User: The target is the type II toxin-antitoxin system HicB family antitoxin from Rosenbergiella collisarenosi, possibly a single domain of it.

Target sequence: MKYALKIEFDPNTDSYLATCRDLPLMASVGCTLADCILEASYGLQAAIELEKEQGRPEPIPSKAFDNEYLVAPASNGSF

Starting nanobody, numbered sequentially: QVQLVESGGGLVQPGGRLRLSCAASGFTFHVTINQWYRQSPGTERELVAAINIFGQWKDYGDSVKGRFTISRDNAKTTVYLEMNSLKPEDTATYYCSAKYRYVAYWGRGTQVTVSS

Predicted structure:
Amino acid sequence: MKYALKIEFDPNTDSYLATCRDLPLMASVGCTLADCILEASYGLQAAIELEKEQGRPEPIPSKAFDNEYLVAPASNGSF
Amino acid sequence: QVQLVESGGGLVQPGGRLRLSCAASGFTFHVTINQWYRQSPGTERELVAAINIFGQWKDYGDSVKGRFTISRDNAKTTVYLEMNSLKPEDTATYYCSAKYRYVAYWGRGTQVTVSS
């Protein structure tokens, strides 16, 4: 399942910042757009695990706006 | 080498307050989520608070809402837990953690004891 991410370049830090409307606790940073998307995939998974720890269901992804990126949570075995 | 160091624990009377600090060092990457957990003997570790990298989104365990506040100072690479109106039930070892990708990093913990 893919989540819609806003990814913006911050010239003050020379890096890309990713946030997710469906998982507002998730915020990820990468030096390139590709690195940021990779970091955001792990960030989505970490935020989902926190929701589960608190007894909340995995959020249903919102439809992406035209300027958003669709990113799937990293599918690995553990946290 | 990556390290998280908690400080600020101690003995305090009921109704008292403490401020815990978690200083991060050796990180060459931005973590996604910082958290405080606590554990008492014979219990499972429980989430106390969580904060995102920007500090604008926070989450708290039900038992501490309204009494504890998580915050961060990215310039000092430090995460804080302000604990007010402390109760004997808050007695625990408090651990900070940082998540990067599929890995969680943990500090050694700091003891908080609330007793008259």

Expert: All structures and binding effects here are predictions from computed interfaces, not measurements.

User: What happens when the binder's CDR3 takes Y to N at position 102 and A to Q at position 104?

Expert: This mutant is a better predicted binder and becomes the running best. Y102 lies against the target's Y42 and F79, while the smaller N keeps only Y42. Position 104 has no steady contact either way. The binder's K99 gains the target's A46 and its I33 loses A47, but neither change can be credited alone.

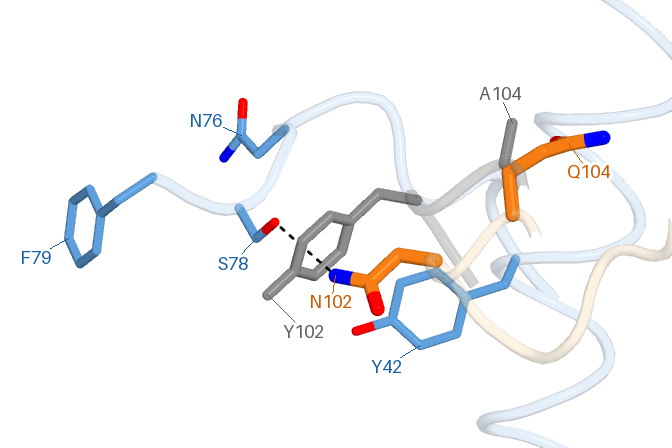
Y to N at position 102 and A to Q at position 104 near target Y42 and F79, with old side chains gray, new ones orange and target residues blue. In every panel, a dashed line is a polar contact in that particular model; only those that persist from model to model count as bonds in the text.

User: In CDR2, what about N to V at position 52, I to D at position 53 and D to W at position 59?

Expert: It is predicted to bind far worse, with no reliable pose. In the running best, N52 hydrogen-bonds to the backbone of target P24, I53 touches target A27, and D59 forms a salt bridge with target R56. V cannot donate that hydrogen bond, D brings charge to a nonpolar contact, and W cannot pair ionically, so any could contribute.

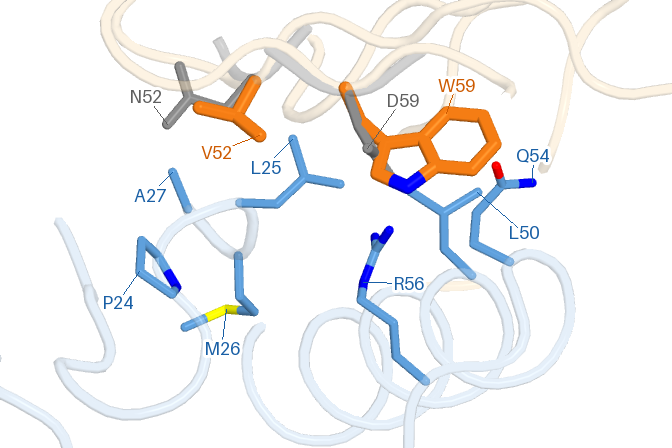
N to V at position 52 and D to W at position 59, laid onto the earlier pose near target P24, L25 and R56.

User: And R to K at position 101 in CDR3?

Expert: That is expected to hurt. R101 forms a salt bridge with the target's helical E39 and rests against Y42. K keeps the charge but touches the target's V29 instead, and the binder's Y100 also loses E39. Charge alone seems insufficient, perhaps because R's broad, flat tip serves both contacts.

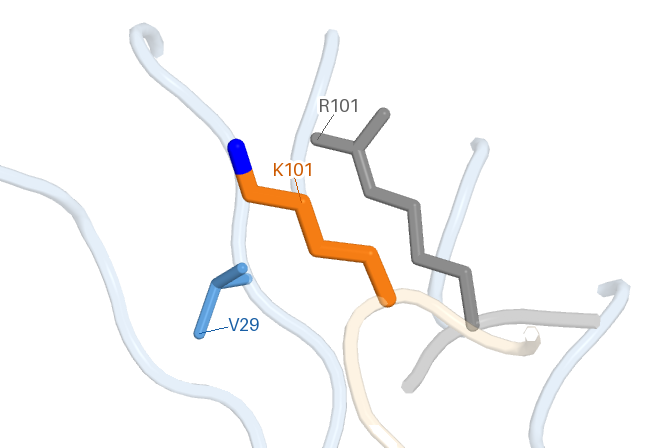
R to K at position 101 near target V29, with the old binder laid onto the new pose.

User: How about T to P at position 32 in CDR1, with I to F at position 53?

Expert: The pair is predicted to be deleterious. T32 sits against the target's G43, whereas P only grazes that area. The bulkier F at 53 trades the target's A27 for V29. A stiffened loop or a poorer fit could be responsible.

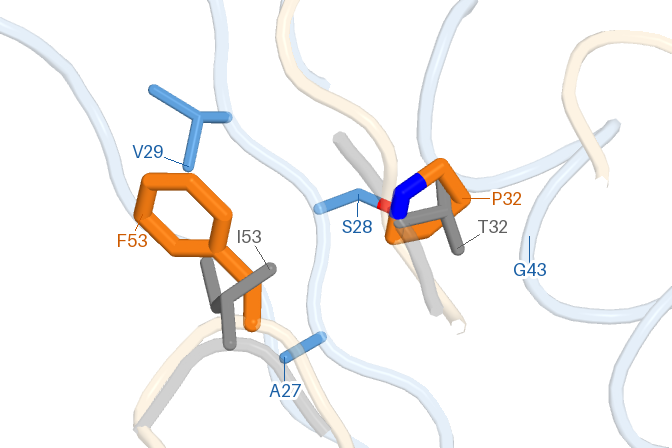
T to P at position 32 and I to F at position 53 near target A27, V29 and G43.

User: What of I to P at position 33 and N to S at position 52?

Expert: This is a poorer predicted binder. I33 makes nonpolar contact with the target's L25 and A46, but P merely brushes L25. S52 still touches L25 but loses the bond to the target's P24 backbone, probably because it is shorter.

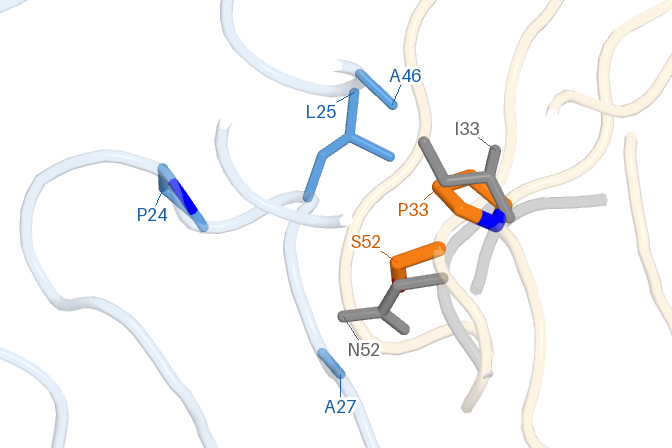
I to P at position 33 and N to S at position 52 near target P24, L25 and A46.

User: Suppose we take T to I at position 32 and Y to E at position 100?

Expert: The combination is predicted to be neutral, so the running best stays. I32 keeps the target's G43 and adds Y42. Y100 hydrogen-bonds to the target's E39, while E, sharing that residue's charge, finds no steady partner. The gain and loss may cancel.

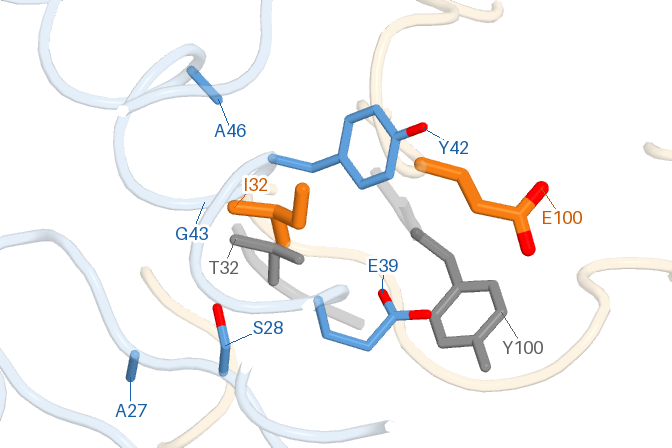
T to I at position 32 and Y to E at position 100 near target E39, Y42 and G43.

User: What do N to L at position 52 and D to K at position 59 do?

Expert: They are expected to hurt, and the modelled pose is uncertain. L cannot make N52's hydrogen bond to the target's backbone. K reverses the charge facing the target's R56, which plausibly outweighs any relief from D59 lying near the target's acidic E51.

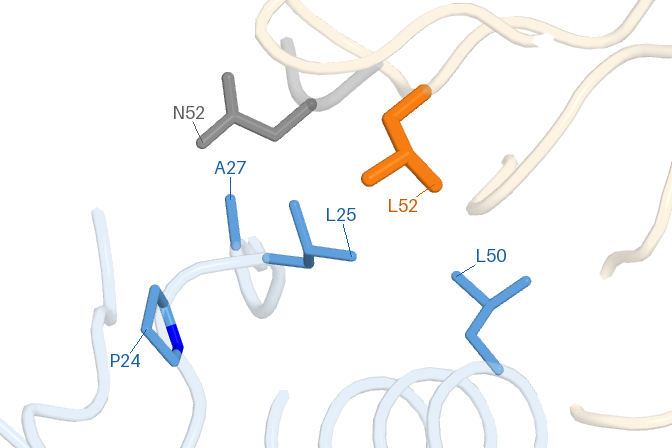
N to L at position 52 near target P24, L25 and A27.

User: And N to W at position 52 with D to E at position 59?

Expert: This mutant is predicted to bind worse. W trades the hydrogen bond to the target's P24 backbone for one to L25, and spreads across M26, G43, A46 and A47. E59 preserves the bridge to target R56. However, the binder's F54 loses A27 and its K99 loses A46, suggesting that the large ring disturbs other contacts.

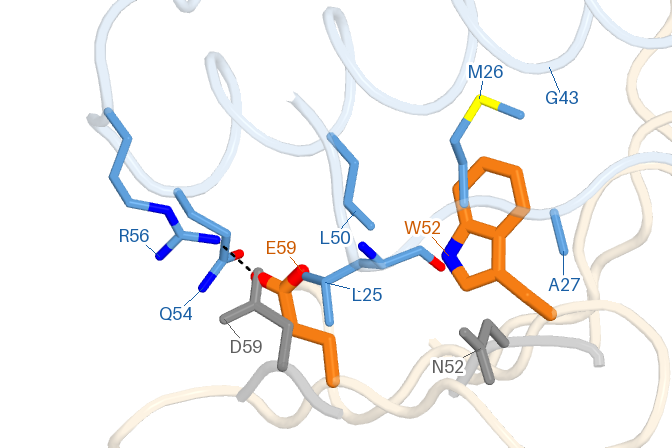
N to W at position 52 and D to E at position 59 near target L25, M26 and R56.

User: How do I to V at position 53 and K to G at position 99 fare?

Expert: Together they are predicted to be deleterious. V touches the target's A27 just as I does. G has no side chain to replace K99's contact with the target's A46 and may loosen CDR3, making it the likelier cause.

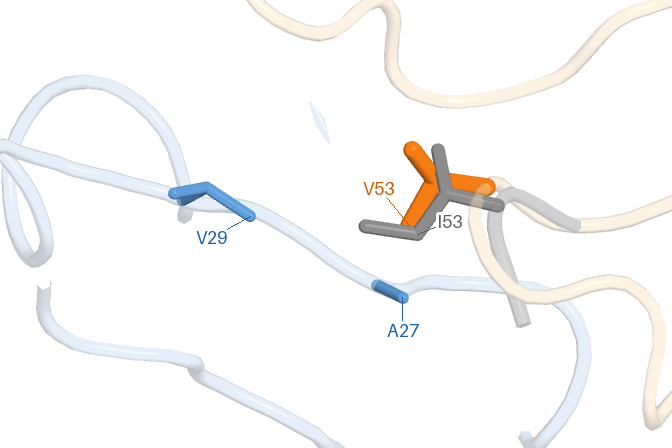
I to V at position 53 near target A27 and V29.

User: What about W to Y at position 57 in CDR2 and Y to R at position 100?

Expert: The mutant is predicted to bind better and is the new running best. W57 covers the target's P24 and L25, and the smaller Y retains P24. R100 turns a hydrogen bond with the target's E39 into a salt bridge, alongside that of R101. This charge pairing is a plausible reason, though the changes are not separated.

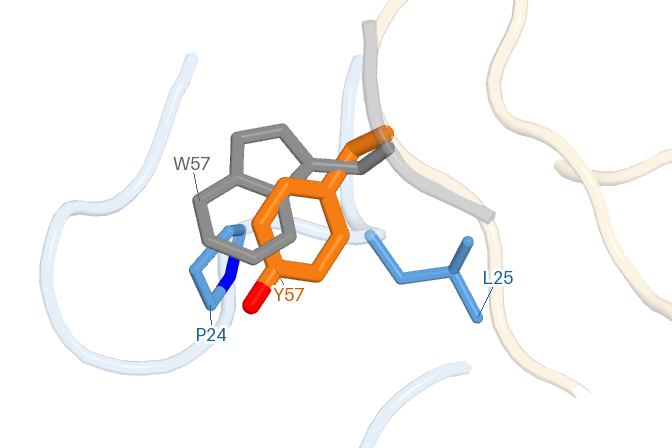
W to Y at position 57 near target P24 and L25.

User: And Q to T at position 56 in CDR2?

Expert: This is a far better predicted binder, so it takes over as the running best. Neither Q nor T touches the target steadily, and the binder's F54 just adds a contact with target V29. The contacts hardly explain so large an effect, though branched T might favor a useful loop shape.

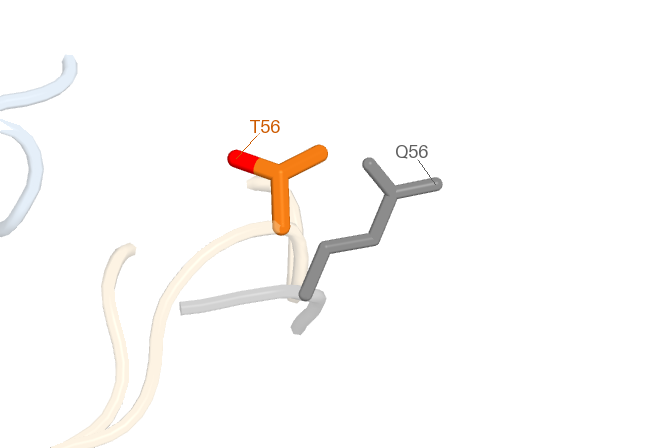
Q to T at position 56, with no target residue close enough to draw.

User: What follows from F to Y at position 54 and R to Y at position 101?

Expert: It is predicted to bind far worse. F54 lies across the target's L17, T19, A27 and V29, but Y keeps only L17, perhaps because its hydroxyl fits poorly on this largely nonpolar patch. Y101 still touches the target's Y42 and hydrogen-bonds to E39, but the salt bridge is gone. Either loss could matter.

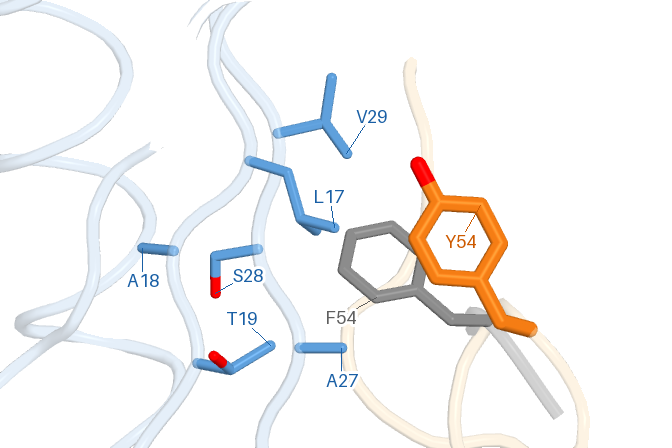
F to Y at position 54 near target L17, T19, A27 and V29.

User: How about V to K at position 31 in CDR1?

Expert: That is expected to make little difference and is not carried forward. V31 has no steady contact, while K reaches the target's V29 as the binder's H30 loses it. Other contacts shift both ways, apparently balancing out.

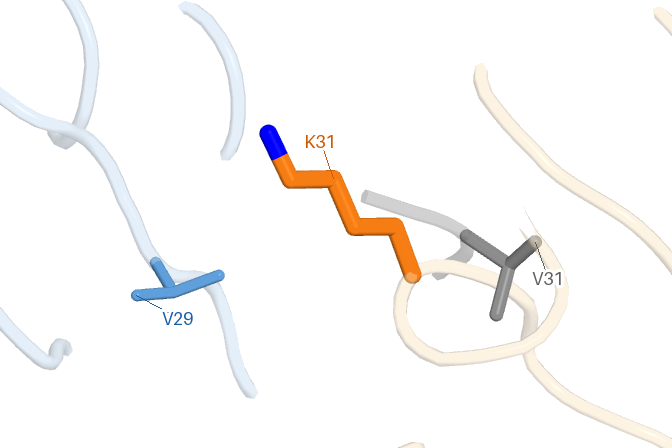
V to K at position 31 near target V29.

User: What about H to I at position 30, N to L at position 52 and Y to I at position 57?

Expert: This is a far poorer predicted binder, with no dependable placement on the target. In the running best, H30 touches target V29, Y57 covers target P24 and L25, and N52 bonds to the P24 backbone. Every mutant replacing N52 is predicted to bind worse, which points to that residue, although each carries other changes.

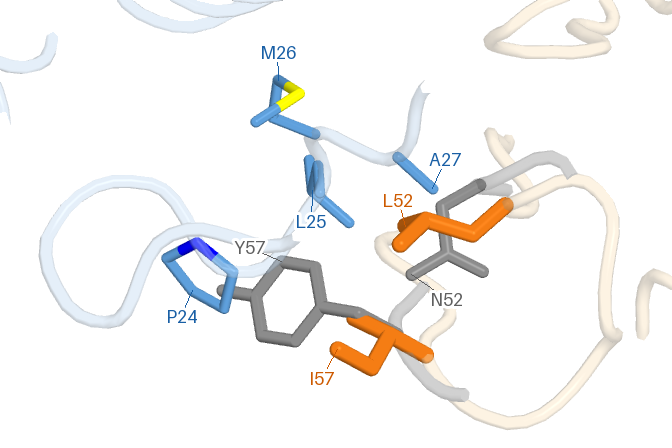
N to L at position 52 and Y to I at position 57 near target P24, L25 and A27.

User: And V to K at position 31, N to L at position 34 and I to V at position 53?

Expert: These are predicted to be beneficial, and all three enter the running best. K31 again reaches the target's V29, position 34 makes no steady contact before or after, and V53 keeps target A27 while releasing S28. The binder's F54 trades V29 for S28, and its D59 gains the target's L25 and a hydrogen bond to Q54. Since K31 alone is neutral, L34, V53 or the combination probably matters.

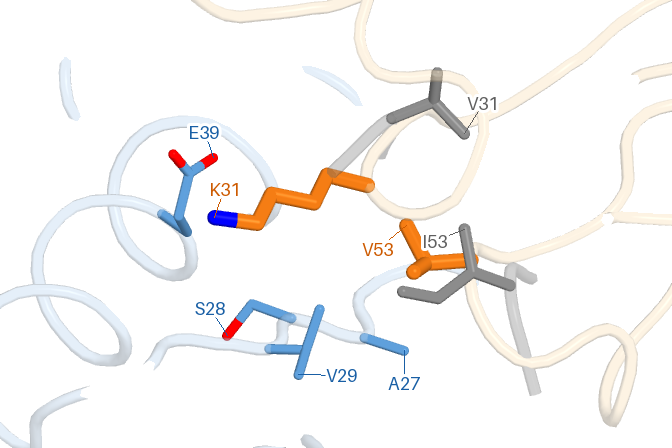
V to K at position 31 and I to V at position 53 near target A27, S28 and V29.

User: What about F to L at position 54, K to Y at position 99 and N to G at position 102?

Expert: They are expected to hurt. L54 keeps the target's L17 and A27 but loses T19 and S28. Y99 still touches the target's A46 and L50, without the salt bridge K99 now makes to E49. G102 gives up N's hydrogen bonds to the target's N76 and A74 backbone. All three losses may contribute.

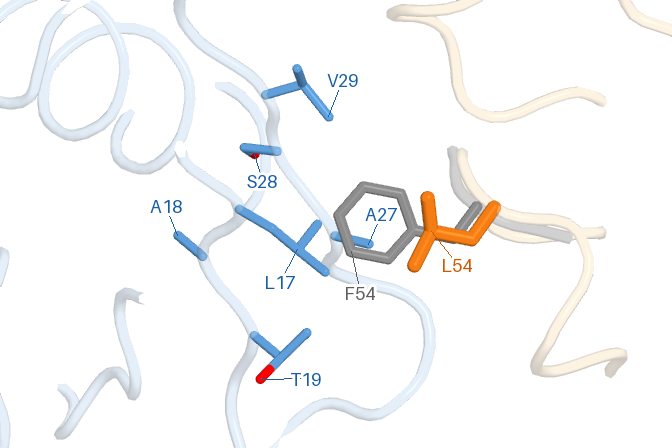
F to L at position 54 near target L17, T19, A27 and S28.

User: Which design comes out best overall?

Expert: It carries K31, L34, V53, T56, Y57, R100, N102 and Q104. It is predicted to bind far better than the start, with a confidently modelled interface.

Its sequence is: QVQLVESGGGLVQPGGRLRLSCAASGFTFHKTILQWYRQSPGTERELVAAINVFGTYKDYGDSVKGRFTISRDNAKTTVYLEMNSLKPEDTATYYCSAKRRNVQYWGRGTQVTVSS

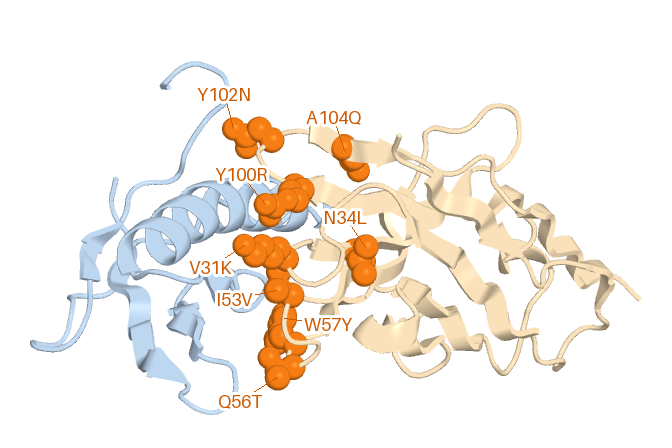
The final complex, with the target pale blue, the binder pale orange and side chains that differ from the start as orange spheres.

User: So what does this target want from a binder?

Expert: The predictions favor positive CDR3 side chains facing its helical acids: R100 and R101 at target E39, and K99 at E49. Polar N102 suits the target's A74 backbone and N76.

In CDR2, they favor N52 bonding to the target's P24 backbone, a compact nonpolar residue at 53, F54 on the strand patch around L17, an aromatic at 57 over P24, and acidic D59 facing R56. T56 is strongly favored despite making no steady contact. The binder's I33 and L47 cover the target's L50, and its Y37 hydrogen-bonds to E53.

The predictions argue against even K in place of R101. Less certainly, since these changes come in groups, they disfavor replacing N52 or F54, removing the charge at 59 or 99, and putting P at 32 or 33.